Side-chain replacements in a minibinder against a Brevibacillus laterosporus phage protein

The target, a phage protein from Brevibacillus laterosporus or possibly one domain of it: MAKYRKKPVVIEAEQLTVEMCQKNAGFANPFKVGHKILYIYYYTDCAVIGTLEGEIKAEIGDWIITGIKGEKYPCKPDIFEATYEVVE

The starting binder, a 68-residue miniprotein: GPPLPKPTEVNATPAQKAKTRRKLAEMYGEELADEVMAEVDKGMPMYRNPEVKDEDGNNVIAPMPKPQ

A model of the two together, with the target as the first chain:
Amino acid sequence: MAKYRKKPVVIEAEQLTVEMCQKNAGFANPFKVGHKILYIYYYTDCAVIGTLEGEIKAEIGDWIITGIKGEKYPCKPDIFEATYEVVE
Amino acid sequence: GPPLPKPTEVNATPAQKAKTRRKLAEMYGEELADEVMAEVDKGMPMYRNPEVKDEDGNNVIAPMPKPQ
Repeated sequence: MAKYRKKPVVIEAEQLTVEMCQKNAGFANPFKVGHKILYIYYYTDCAVIGTLEGEIKAEIGDWIITGIKGEKYPCKPDIFEATYEVVE
Repeated sequence: GPPLPKPTEVNATPAQKAKTRRKLAEMYGEELADEVMAEVDKGMPMYRNPEVKDEDGNNVIAPMPKPQ
């Protein structure tokens, strides 16, 4: 079986806070993946992230990552800290 | 499913739609705001949030896909 190493990419991420939820609660927060418009919806203590495959809930403390195609997905804080580093 | 807010679907007036488009344009740019408002014109519902106020003191009205 051949081995592969994934090419490194730089992504954007923002940690979900109560303040962020309160600021954005009740807004449609659009983002594009290719030609499709998807939405993230903030509740008081969580967010629901639209994806091409359905909706994913993010909890306070999760990181919301924006991938290179514009897709958004949540990442648990322990996993994020273990797998991502700041870019200088 | 997540509780709060409990938004209610509304028939937004042209003035309310214009206000929402302005907010979207300020936050996300003119092109995306137009695309979102085009979805509203095609039938995407708009919801009033009873717990969130805008800068004028009115409850926020924003487009939202129907809950699953």

The site lies mostly on the target's strands. It offers aromatic side chains at F27, Y39, Y41 and Y43, further nonpolar surface around P30 and I37, and polar groups at N29 and K32. The binder meets it with two helices and several loop segments. All structures and effects on binding here are computed, not measured. Each mutant is built on and compared with the reference, meaning the best design so far.

Mutant 1. E39F, in the binder's second helix, is predicted to bind less strongly than the reference. The glutamate only grazes the target's Y39. A phenyl ring could in principle stack against that tyrosine, but the mutant yields no reliable bound structure, so the cause cannot be traced. The glutamate stays.

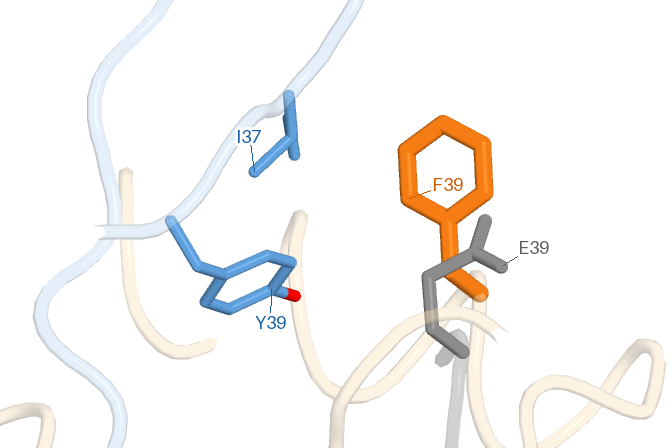
Binder E39F near target I37 and Y39, with the old side chain in gray, the new one in orange and target residues in blue. In every panel, a dashed line is a polar contact in that particular model; the text goes by what most predictions agree on, which may be fewer bonds.

Mutant 2. With V60L, in a loop, the modelled binder holds the target about as firmly as before. Valine rests against target F27, and the longer leucine reaches G26 as well. Either aliphatic side chain seems adequate beside this ring, and valine is kept.

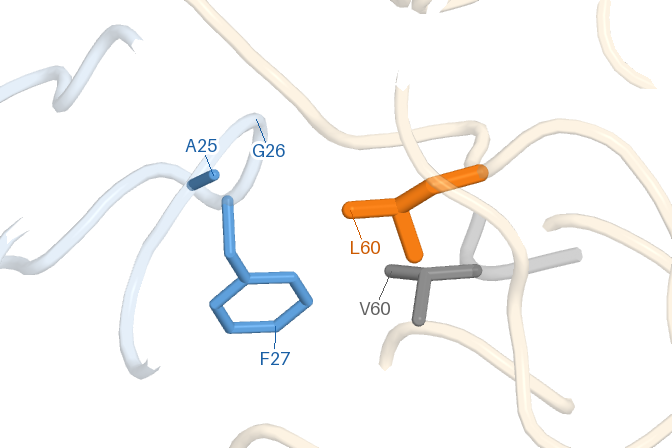
Binder V60L with target A25, G26 and F27.

Mutant 3. In the loop mutant M64G, the predicted hold on the target is essentially unchanged. Methionine lies against target Y41, whereas glycine, with no side chain, just brushes Y39 and Y41. The methionine contact apparently contributes little in this design, but removing it gains nothing, so M64 remains.

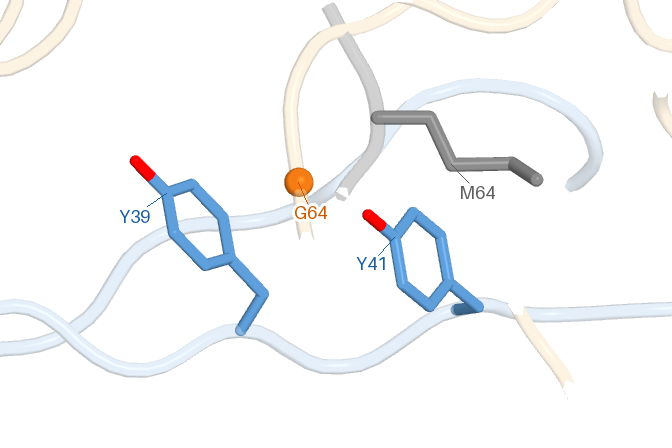
Binder M64G with target Y39 and Y41.

Mutant 4. P7M, in the N-terminal loop, comes out likely on par with the reference in computed binding. Proline touches target Y41. Methionine touches G26 instead, while binder P65 picks up a contact with Y41. This looks like an even exchange of packing, and it is not adopted.

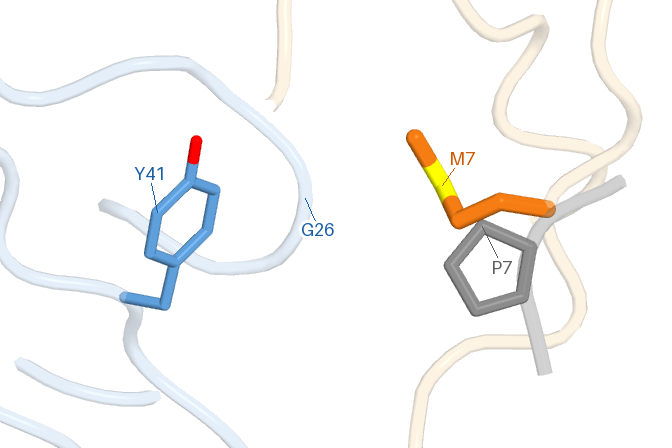
Binder P7M with target G26 and Y41.

Mutant 5. L4N, in the same loop, is predicted to perform about as well as the reference. Leucine skims target Y43 and T44, while the polar asparagine settles against Y43. The closer contact brings no evident benefit, and the starting design is still the reference.

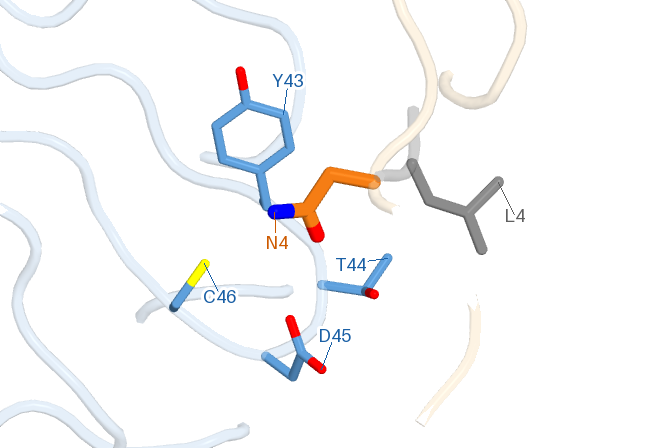
Binder L4N with target Y43, T44, D45 and C46.

Mutant 6. The computed effect of A62F, a loop replacement, is favorable. Alanine reaches only target F27, but phenylalanine spreads across G26, F27, A28 and Y41. Binder M64 also gains contact with target A28, while V60 loses F27. Glycine and alanine leave room on a protein surface, and the broad ring probably fills that room between the target's aromatic side chains. A62F becomes the reference.

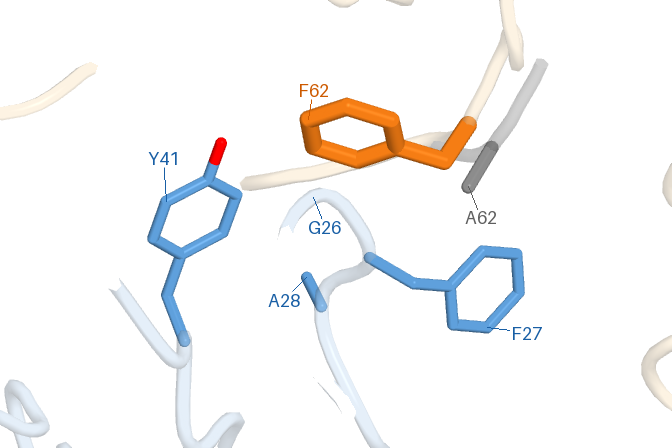
Binder A62F with target G26, F27, A28 and Y41.

Mutant 7. Y28F, in the first helix, is predicted to bind less strongly than the A62F reference. Both rings lie against target N29 and P30, but removing the hydroxyl removes a hydrogen bond to N29. That may cost something in this particular design, although one comparison cannot show that the bond is essential. The reference keeps its tyrosine.

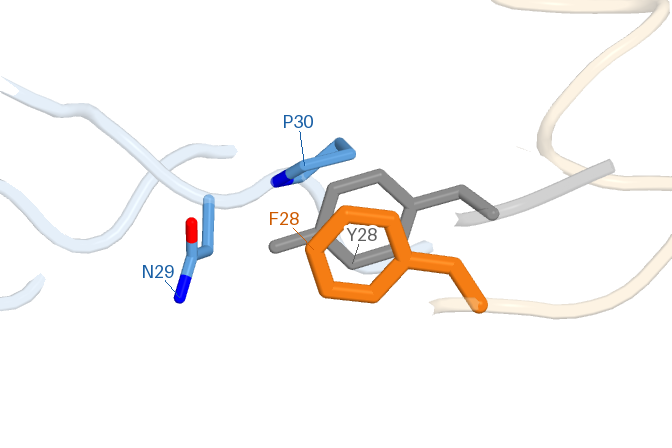
Binder Y28F with target N29 and P30.

Mutant 8. With M44N, in the loop after the second helix, the binder is expected to hold the target far less firmly. Methionine presses against target Y39, a good partner for a flexible, sulfur-containing side chain. With the shorter, polar asparagine, no trustworthy complex is obtained. Loss of nonpolar cover for the tyrosine is a plausible cause, and M44 is retained.

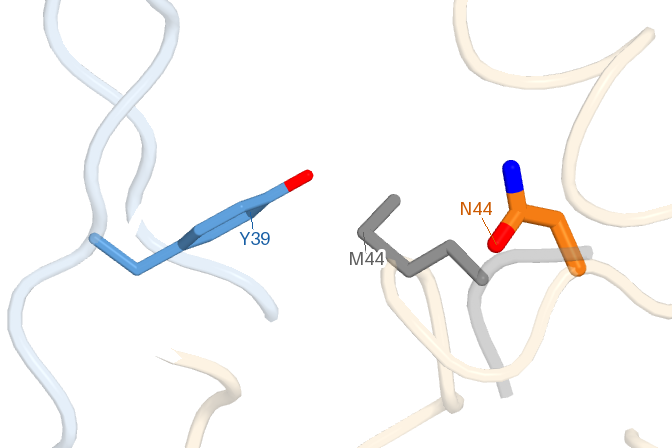
Binder M44N with target Y39.

Mutant 9. In P65A, near the C-terminus, the modelled hold is weaker. Alanine still meets target Y39, as proline does, and new contacts even appear from binder E35 to target K32 and from binder M64 to target Y39. The contacts therefore do not explain the decline, though alanine may offer the tyrosine too little surface. Proline stays.

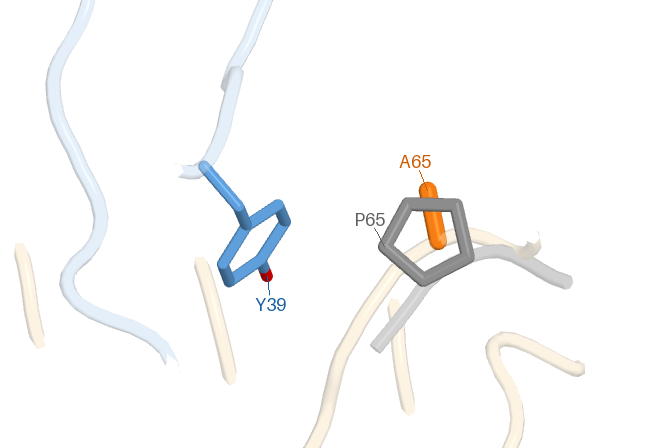
Binder P65A with target Y39.

Mutant 10. R48I, in a loop, is computed as likely tighter than the reference. Neither arginine nor isoleucine makes a lasting contact with the target. Elsewhere, binder L4 gains target A25 and V60 regains F27, while binder N49 loses G26. The benefit is presumably indirect: exchanging a long, charged side chain for a branched, nonpolar one may alter how the loops settle. The reference is now A62F+R48I.

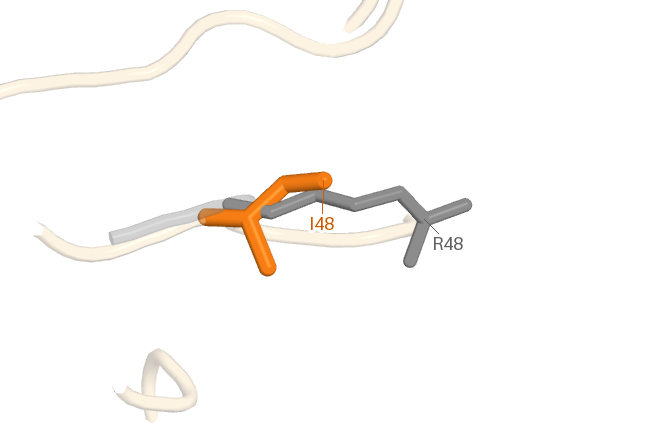
Binder R48I, with no target residue close enough to be drawn.

Mutant 11. F62M is predicted to perform far worse than the reference. Methionine keeps only target F27, giving up the ring's contacts with G26, A28 and Y41. Binder L4 also loses A25 and M64 loses A28. New contacts from binder P5, N49 and V52 to target Y43, G26 and A25, respectively, evidently do not compensate. Since alanine also reaches only F27, this loop position seems to need a broad ring more than mere hydrophobicity. F62 is kept.

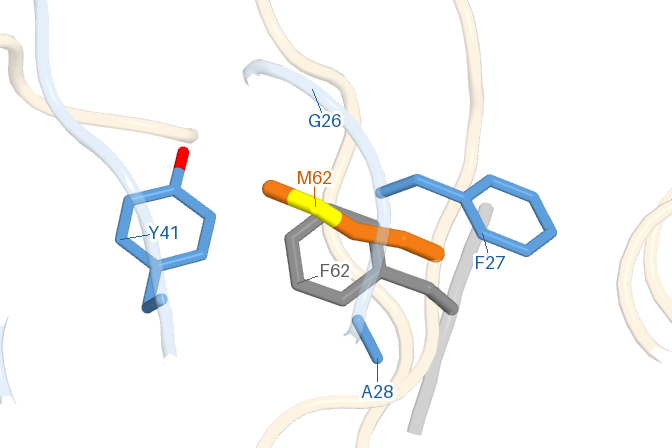
Binder F62M with target G26, F27, A28 and Y41.

Mutant 12. P3Y, near the N-terminus, has no clear effect on computed binding. Proline hardly reaches target T44, and tyrosine only skirts T44 and D45. This polar edge seems to give a ring little to lie against, and the reference stands.

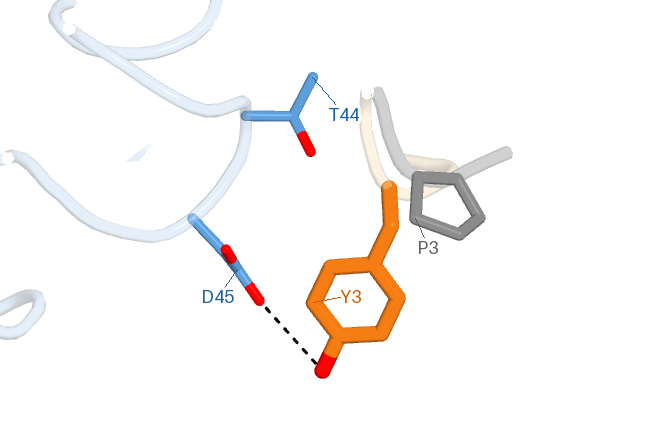
Binder P3Y with target T44 and D45.

Mutant 13. Y28F, now made on A62F+R48I, is predicted to bind more strongly than the reference. As in mutant 7, the hydrogen bond to target N29 disappears while the ring stays against N29 and P30, so the contacts do not account for the reversal. The two backgrounds differ only by R48I, which suggests that the hydroxyl's value depends on the rest of the binder, although variability in the predictions could also contribute. Y28F joins the reference.

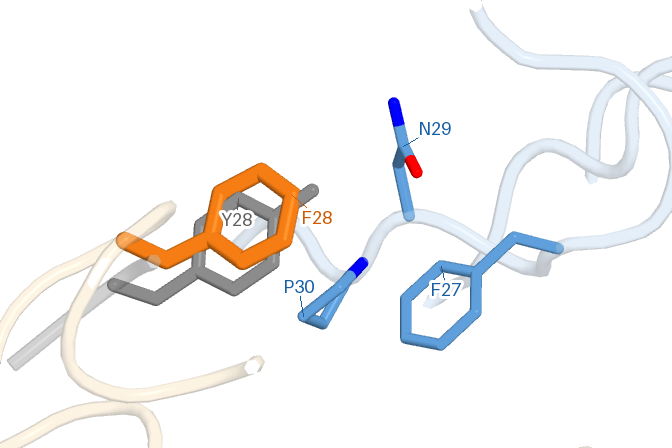
Binder Y28F with target F27, N29 and P30.

Mutant 14. With P3L, the modelled binder holds the target about as firmly as the reference does. Like tyrosine before it, leucine extends proline's faint contact with target T44 to D45 without packing closely. The position appears too peripheral to matter much, and proline remains.

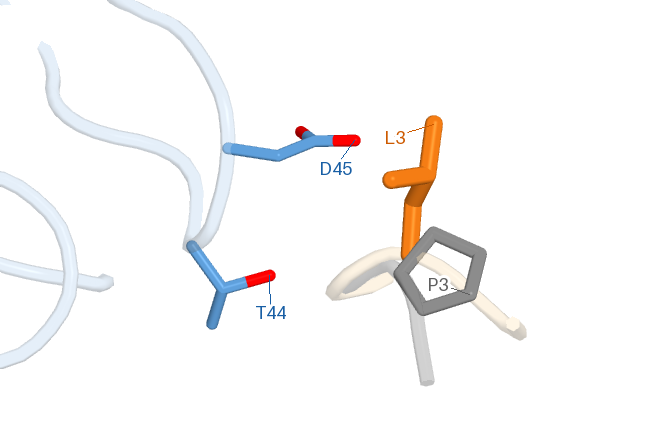
Binder P3L with target T44 and D45.

Mutant 15. In V36R, on the second helix, the predicted hold is far weaker. Valine nestles among target P30, I37 and Y39, whereas the arginine mutant cannot be placed on the target with confidence. A long, charged side chain probably crowds this nonpolar patch and would be costly to bury there. Valine is retained.

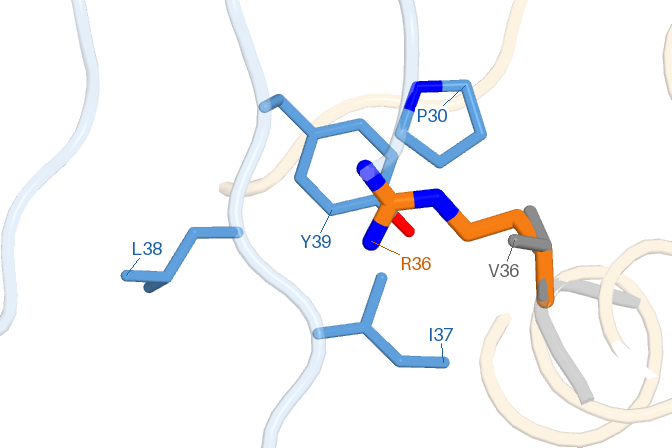
Binder V36R laid onto the earlier design's pose, with target P30, I37, L38 and Y39.

Mutant 16. P65V comes out likely on par with the reference in predicted binding. Valine takes over proline's contact with target Y39. Binder M27 gains target F27, M64 gains Y39, and Q68 forms a backbone hydrogen bond to E55, while binder L32 loses I37 and V36 loses Y39. Set beside P65A, although the backgrounds differ, this suggests that modest nonpolar bulk matters more than proline's ring. The replacement is not adopted.

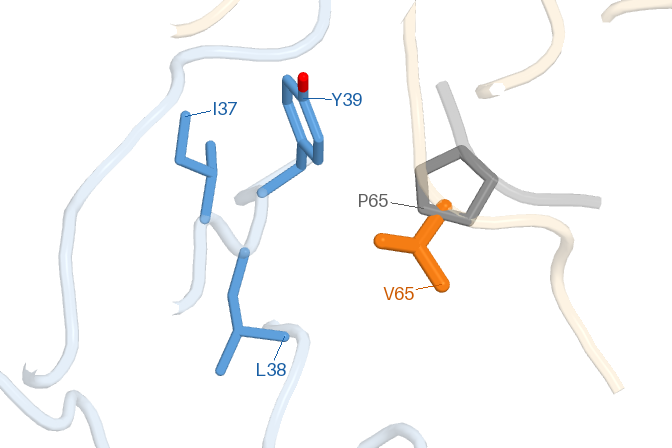
Binder P65V with target I37, L38 and Y39.

The best design is Y28F+R48I+A62F. It is predicted to bind far better than the starting binder, and its interface is modelled with confidence.

Its sequence: GPPLPKPTEVNATPAQKAKTRRKLAEMFGEELADEVMAEVDKGMPMYINPEVKDEDGNNVIFPMPKPQ

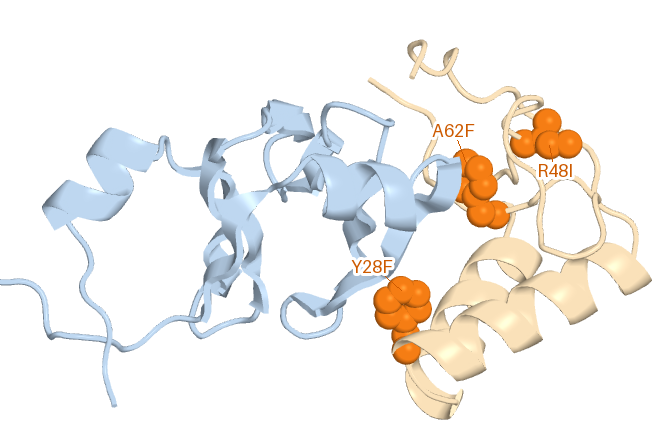
The whole final complex, with the target in pale blue, the binder in pale orange and the side chains that differ from the start as orange spheres.

For this target, the predictions favor nonpolar packing shaped to each patch. The clearest preferences are a broad aromatic ring at binder position 62, spanning target G26, F27, A28 and Y41; a compact hydrophobic residue at 36, among target P30, I37 and Y39; and methionine at 44, against target Y39. Proline or valine serves at 65, also against Y39. Around these, binder K23, L24 and V60 cover target F27, L32 meets P30, K32 and I37, and E35 forms a salt bridge with K32, though most of these supporting positions are untested.

Isoleucine is favored over arginine at binder position 48 despite making no steady contact. Phenylalanine at 28, against target N29 and P30, is favored only in the background that carries I48. Binder positions 3, 4, 7, 60 and 64 tolerate the replacements tried without gaining from them. The predictions argue most strongly against arginine at 36, asparagine at 44 and methionine at 62, and also against phenylalanine at 39 and alanine at 65.